The target was the immunity protein Imm1 from Actinoplanes, possibly represented here by a single domain.

Target sequence: MSAHEIYDLVDGIALVIAGWDPGHGSYYVHIYEDGDAWPCPSIELGDDATPITEPEWVLDILDGYATAPEGFVETLRADAEKEGVSDMQAMLAVAQPLSAAYQLSETEVPF

Starting minibinder sequence: HLEELLRRQDRENETRMNNLLRLMDEAEGAGDEVAYQFHTRAYKRTRVVARVTRKRIARLAAQ

Folding the sequences together gives this model.
Amino acid sequence: MSAHEIYDLVDGIALVIAGWDPGHGSYYVHIYEDGDAWPCPSIELGDDATPITEPEWVLDILDGYATAPEGFVETLRADAEKEGVSDMQAMLAVAQPLSAAYQLSETEVPF
Amino acid sequence: HLEELLRRQDRENETRMNNLLRLMDEAEGAGDEVAYQFHTRAYKRTRVVARVTRKRIARLAAQ
């Protein structure tokens, strides 16, 4: 899991962390506003419910909250390439044989 | 088509945001701070998701 603190913050924003989470196979963004207590950010994106699959979307999310350093998209992309997806996500892909029974082509279904 | 799916998502995000604003008003009127904070967090998150969805639509329209 990578974690990059963004220091160029808009007034009212206390902490911004973004990176790659191999456990979700997703980028993530956590935005803490003034008054938020760690580890409870006001905005938390990059999980199964809100997957971020393109590093450019991280910059879109940050717009209005923080200014990412130069080359941040490339940094995030390199993180994802280096760390990949966790063993849990690889295990889910291997376990797909149960799901494959439902993915059989119509020509292979006995009905 | 991706653009059609994104435009549907955009309408759903708008509906969700409007519902959350109503729920926040109701929680505030009832003095229910826990519910208010829950809906406020959901609203802030949905607003960001809506902005990203709209940017994705704009990029497709420019291609």

All structures and binding effects described here were predicted by computation, and none was measured experimentally.

## Mutant 1: L6→A and E14→R

Introducing L6→A and E14→R gave a large decline in predicted binding, and the starting design was retained. Both positions lay in the binder's first helix and made no stable contact with the target before or after, so the contacts did not explain the loss.

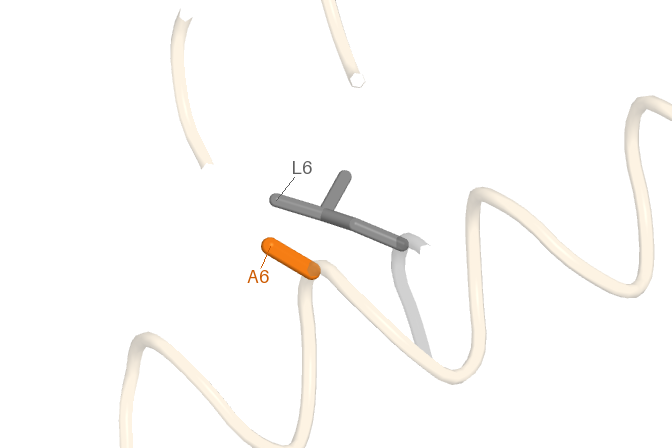
L6→A, with the old side chain in gray and the new in orange; target residues, blue in the close-ups, are too distant to appear here. The close-ups each come from a single predicted structure, whose polar contacts are dashed; the text follows the consensus of the predictions, so the two can differ.

## Mutant 2: R45→K and V48→T

Together, R45→K and V48→T left predicted binding essentially unmoved and were not kept. In the binder's second helix, K45 preserved the packing against target L45, reached T50 and formed a salt bridge with D47. Binder V48 had nestled among target I43, L45, I61 and Y65; the more polar threonine packed against only L45 and I61 and hydrogen-bonded to Y65. The pose shifted, with binder R16 meeting target V109 and binder R41 losing its hydrogen bond to the target P41 backbone. Gains and losses may have cancelled.

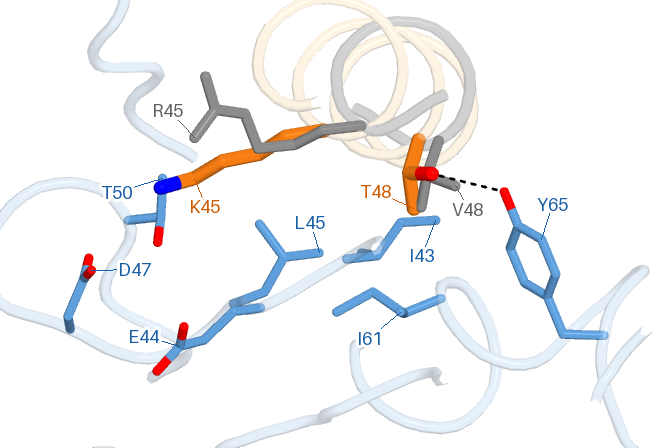
R45→K and V48→T with target I43, E44, L45, D47, T50, I61 and Y65.

## Mutant 3: R59→F

With R59→F in place, the best design so far remained much the better predicted binder. R59, near the end of the binder's second helix, had formed a salt bridge with target D60. Phenylalanine cannot pair with a carboxylate, which may explain why the mutant could not be placed reliably on the target.

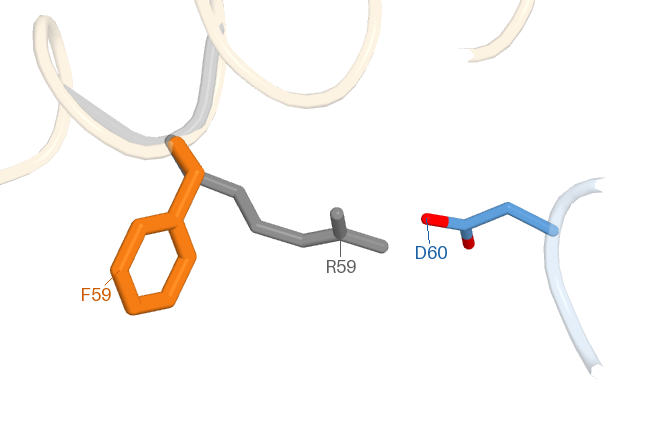
R59→F, overlaid on the earlier pose, with target D60.

## Mutant 4: R45→P and R56→P

After R45→P and R56→P, the binder was predicted to hold the target far more loosely than the best design so far. The arginines had rested against target L45 and W57, respectively, and no dependable pose emerged without them. Proline lacks the backbone NH needed within a helix, so either mutation could have distorted the second helix.

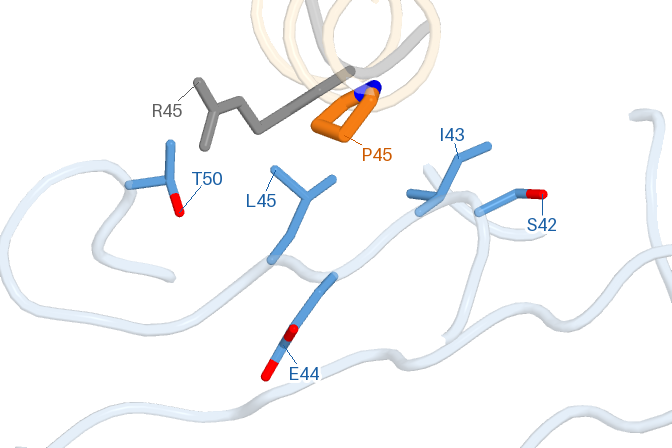
R45→P, overlaid on the earlier pose, with target S42, I43, E44, L45 and T50.

## Mutant 5: K55→H

Introducing K55→H produced a steep fall in predicted binding. In the second helix, binder K55 had lain against target D60 and formed a salt bridge with D63. Histidine, shorter and mostly neutral, probably suited this acidic patch poorly, and the mutant's position on the target was uncertain.

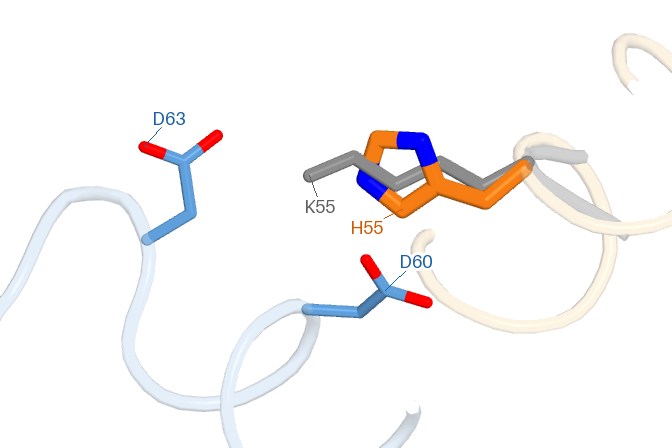
K55→H, overlaid on the earlier pose, with target D60 and D63.

## Mutant 6: K44→E

K44→E pushed predicted binding sharply downward. Binder K44 had formed a salt bridge from the second helix to E33, on a target strand. Reversing the charge presumably turned attraction into repulsion, and no reliable complex was obtained.

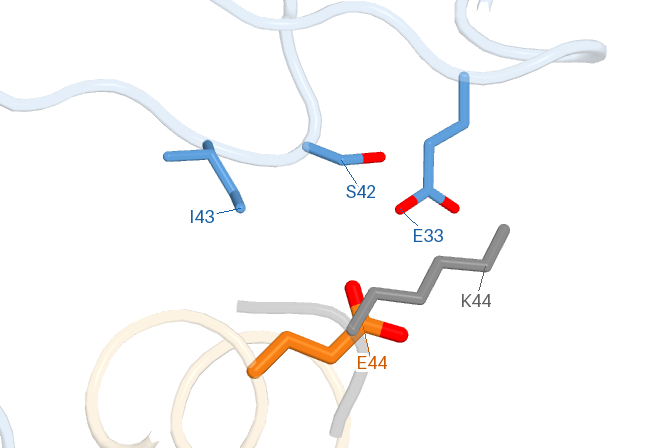
K44→E with target E33, S42 and I43.

## Mutant 7: R56→F

Once R56→F was made, the best design so far was the stronger predicted binder by a wide margin. Binder R56 had packed against target W57, whereas the mutant found no convincing pose. An aromatic ring apparently could not replace a long, positive side chain beside this tryptophan.

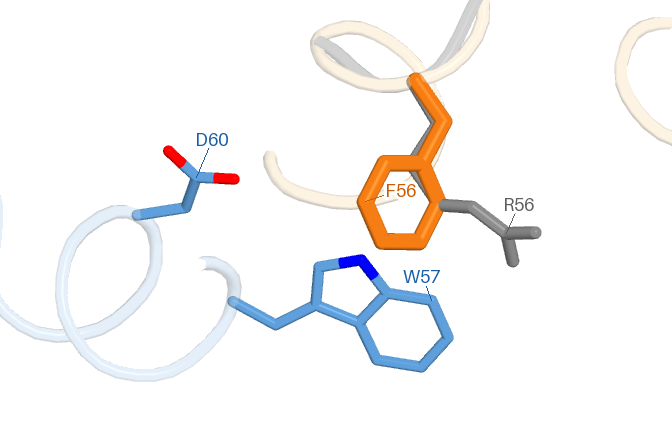
R56→F, overlaid on the earlier pose, with target W57 and D60.

## Mutant 8: R45→Q and R51→Q

After R45→Q and R51→Q, the binder was predicted to hold the target far more tightly, and this mutant became the best design so far. Binder Q45 still packed against target L45 and added a hydrogen bond to the E44 backbone. Further along the second helix, R51 had hydrogen-bonded to the backbone of target I61 and D63, while Q51 engaged that of D60 and D63. L5, L6 and Q9 of the binder's first helix also came to rest on target V109. Glutamine's amide is well suited to exposed backbone, but neither mutation could be credited alone.

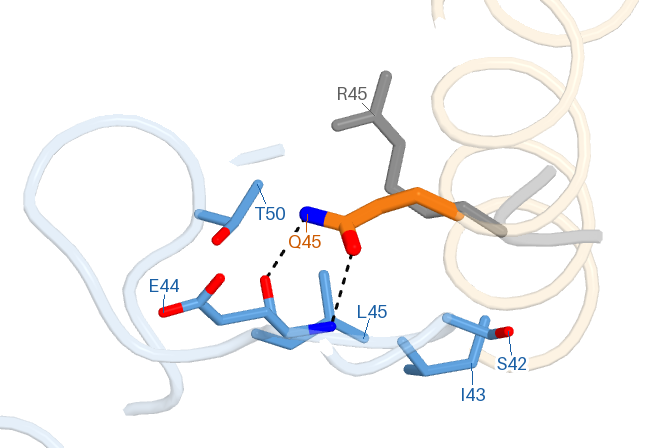
R45→Q with target S42, I43, E44, L45 and T50.

## Mutant 9: R56→H

Introducing R56→H brought a large drop in predicted binding. In the best design so far, binder R56 both packed against target W57 and hydrogen-bonded to the E108 backbone. Histidine, like phenylalanine, yielded no trustworthy pose, again suggesting a need for arginine's reach or charge.

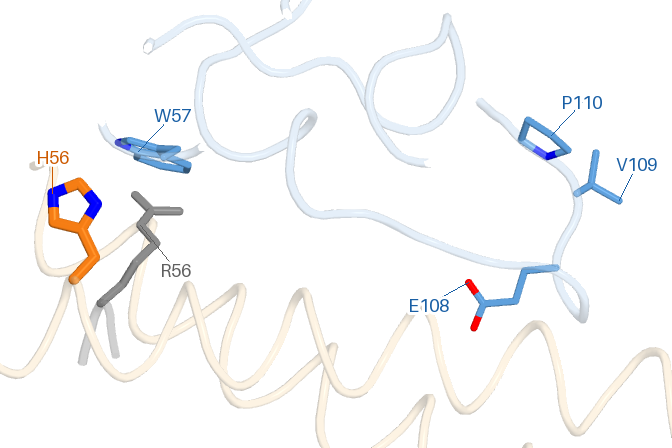
R56→H with target W57, E108, V109 and P110.

## Mutant 10: Q45→K

Q45→K moved predicted binding upward and was carried forward in the new best design so far. The lysine gave up the hydrogen bond to the target E44 backbone but kept the packing on L45, reached T50 and formed a salt bridge with D47. Binder K44 also gained contact with target I43, although binder L5 and L6 left target V109 and binder R56 lost its bond to E108. Lysine probably fitted because its hydrocarbon stem could cover the leucine while its charged tip met the aspartate. The same contacts in mutant 2 hinted that V48→T had masked a benefit there, though the backgrounds differed.

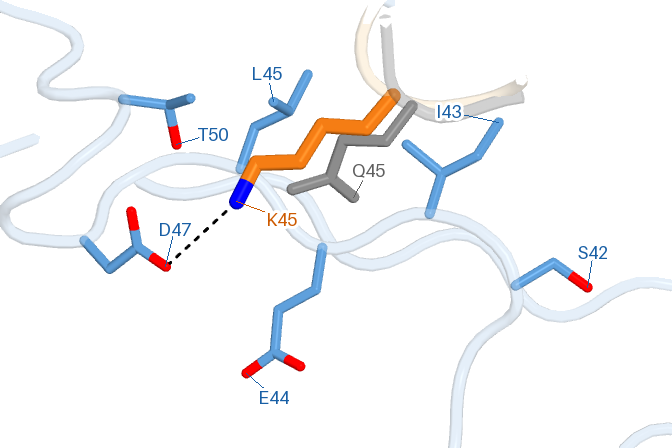
Q45→K with target S42, I43, E44, L45, D47 and T50.

## Mutant 11: L2→Y

With L2→Y, the best design so far remained the better predicted binder. Neither residue, at the start of the first helix, touched the target consistently. The salt bridge from binder K45 to target D47 disappeared, which may have contributed, but the contacts offered no direct link to the mutation.

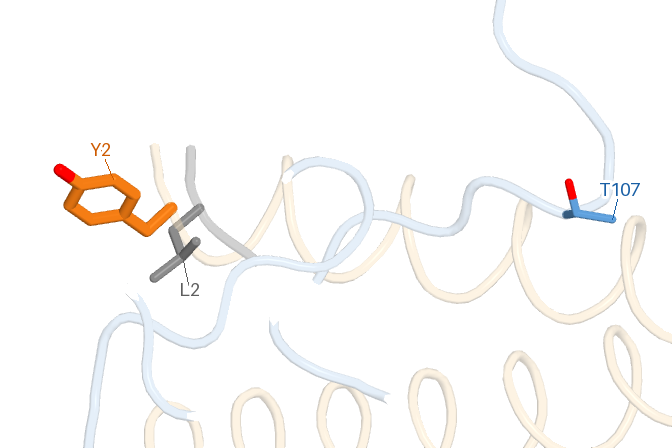
L2→Y with target T107.

## Mutant 12: R16→N and R47→N

After R16→N and R47→N, the predicted hold on the target was much looser than that of the best design so far. Binder R16, in the first helix, had no lasting contact, and R47, in the second, only grazed target Y65; neither asparagine engaged the target. The pose shifted: binder Q51 lost its backbone hydrogen bonds and V52 left target W57, although K55 gained a bond to the target D60 backbone. Reduced positive charge against an acidic target, or asparagine's low helix propensity, may have been responsible.

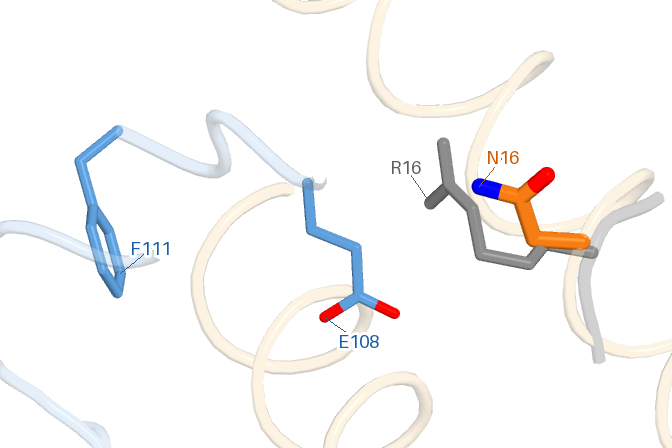
R16→N with target E108 and F111.

## Mutant 13: K45→W and V49→S

Introducing K45→W and V49→S caused a large decline in predicted binding, with no well-defined pose. Tryptophan could not reproduce the salt bridge from binder K45 to target D47, and serine offered little nonpolar surface where V49, a helical turn away, had packed against target F111. Either change could have been the cause.

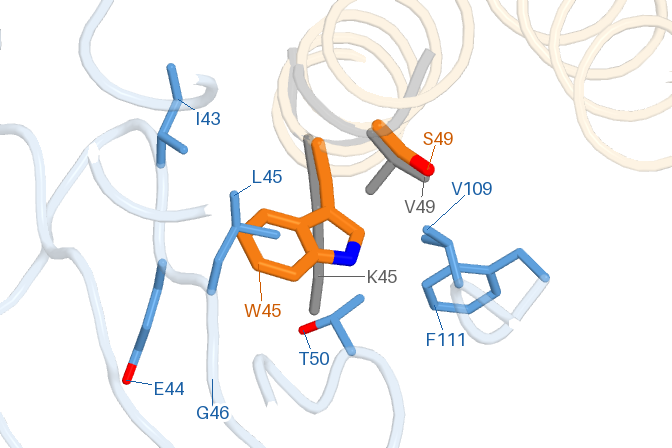
K45→W and V49→S, overlaid on the earlier pose, with target I43, E44, L45, G46, T50, V109 and F111.

## Mutant 14: R41→N

R41→N shifted predicted binding downward. Binder R41, in the second helix, had only brushed target P41 and S42, and asparagine retained a faint contact with S42. So small a change explained little, although the lost positive charge may have mattered.

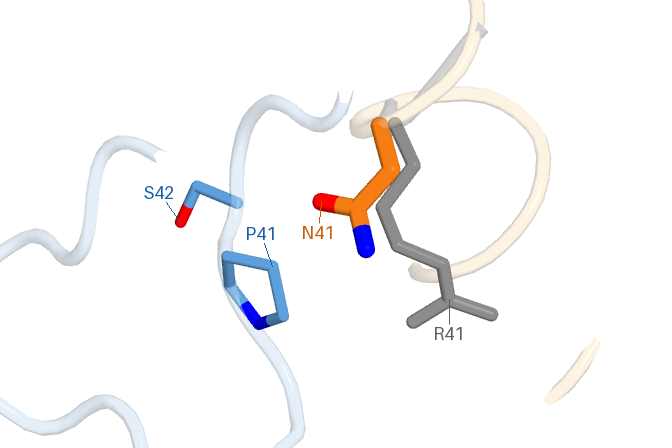
R41→N with target P41 and S42.

## Mutant 15: V49→F

When V49→F was made, the best design so far stayed well ahead in predicted binding. The packing of binder V49 against target F111 gave way to an unreliable pose. The ring was probably too bulky; together with the serine mutant, this suggested a site suited to a compact hydrophobic residue.

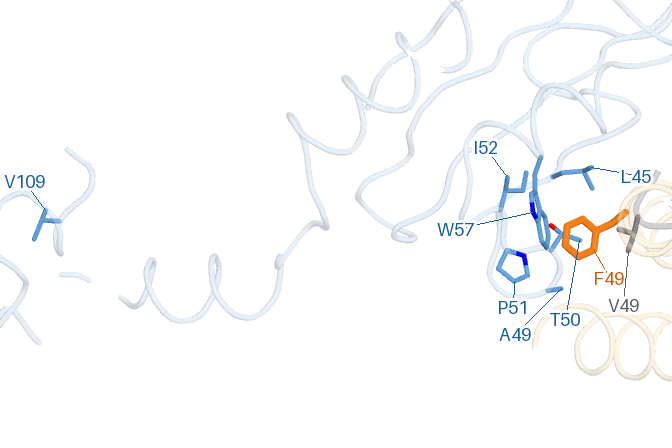
V49→F with target L45, A49, T50, P51, I52, W57 and V109.

## Mutant 16: V48→Y

After V48→Y, the binder was expected to hold the target far more weakly than the best design so far, and no credible pose was found. Binder V48 had filled the hollow between target I43, L45, I61 and Y65. That space had accepted the similarly sized threonine but seemed too small for tyrosine.

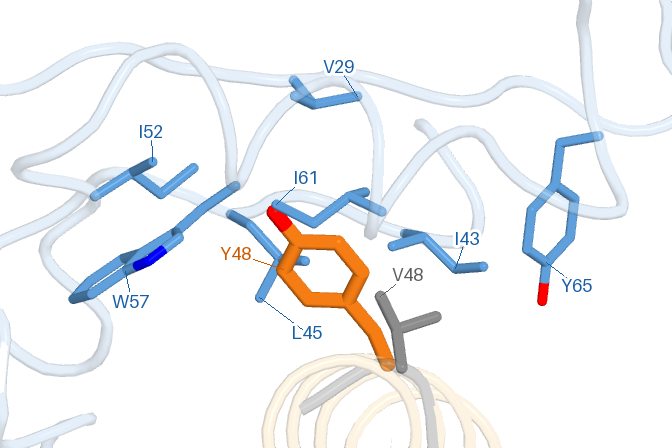
V48→Y, overlaid on the earlier pose, with target V29, I43, L45, I52, W57, I61 and Y65.

## Mutant 17: R59→M

Introducing R59→M led to a severe decline in predicted binding and an indeterminate pose. Methionine is long and flexible but cannot form the salt bridge to target D60. As phenylalanine had fared similarly, charge appeared to be the important property at binder position 59.

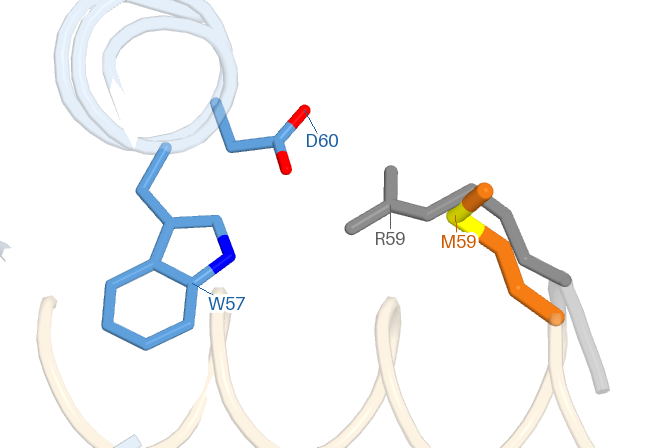
R59→M with target W57 and D60.

## Mutant 18: R16→E and K44→S

R16→E and K44→S drove predicted binding far downward. Binder position 16 remained without stable contact, while S44 kept the packing against target I43 but lost the salt bridge to E33. Binder K45 also lost its pairing with target D47, though binder R47 gained a hydrogen bond to target Y65. The result agreed with K44→E, but the charge reversal at position 16 may have contributed too.

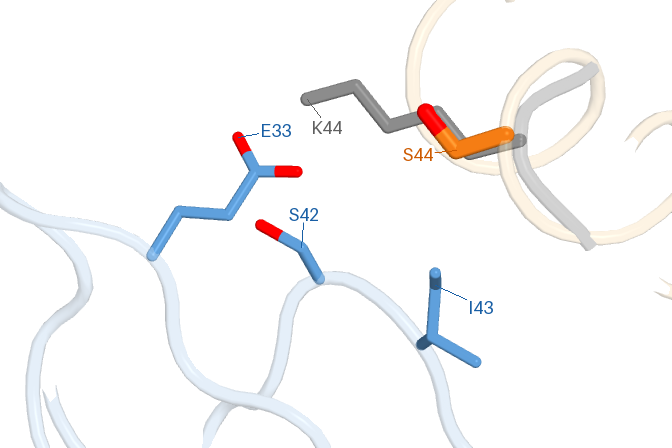
K44→S with target E33, S42 and I43.

## Mutant 19: Q9→F

With Q9→F, the best design so far again proved the better predicted binder. From the first helix, binder Q9 had packed against target V109 and hydrogen-bonded to the backbone of V109 and F111. Phenylalanine lay against target P110 and F111 instead, and this packing apparently did not compensate for the lost hydrogen bonds.

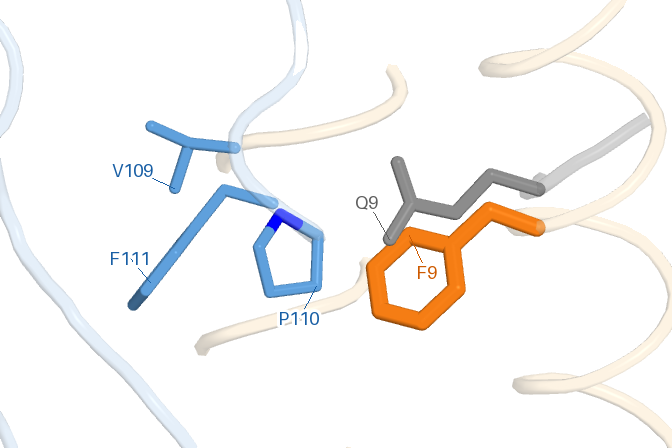
Q9→F with target V109, P110 and F111.

## The resulting design and the target's preferences

The best design overall was mutant 10, which differed from the start by R45→K and R51→Q. It was predicted to bind far better, with a confidently modelled interface.

Final sequence: HLEELLRRQDRENETRMNNLLRLMDEAEGAGDEVAYQFHTRAYKKTRVVAQVTRKRIARLAAQ

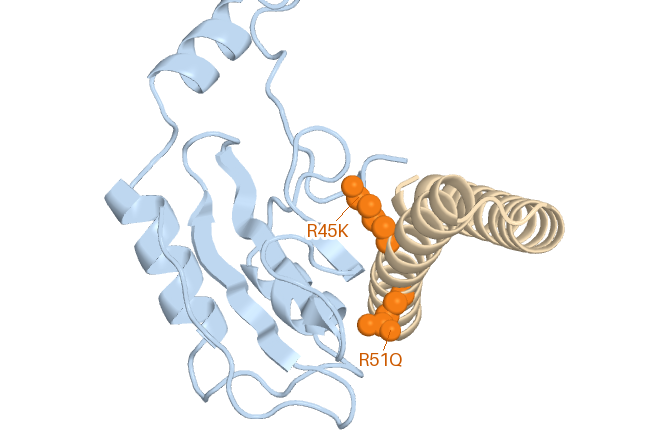
The final complex, with the target in pale blue, the binder in pale orange and side chains differing from the start as orange spheres.

The predictions favored an intact second helix with a compact hydrophobic center. Binder V48 sat among target I43, L45, I61 and Y65, and V49 met F111. Binder V52, which was never mutated, covered target W57, D60 and I61. Around this center, long positive side chains were preferred: binder K44 for target E33, K45 for D47, K55 for D63, R59 for D60 and R56 beside W57. Glutamine served where target backbone was exposed, with binder Q9 at the C-terminal tail and Q51 at D60 and D63, although Q51 was never tested alone.

The predictions disfavored aromatic replacements at these sites, proline within the second helix, and removal or reversal of the charges that formed salt bridges. Mutations at positions with little or no direct contact also lowered predicted binding, so such positions could not be assumed free to vary.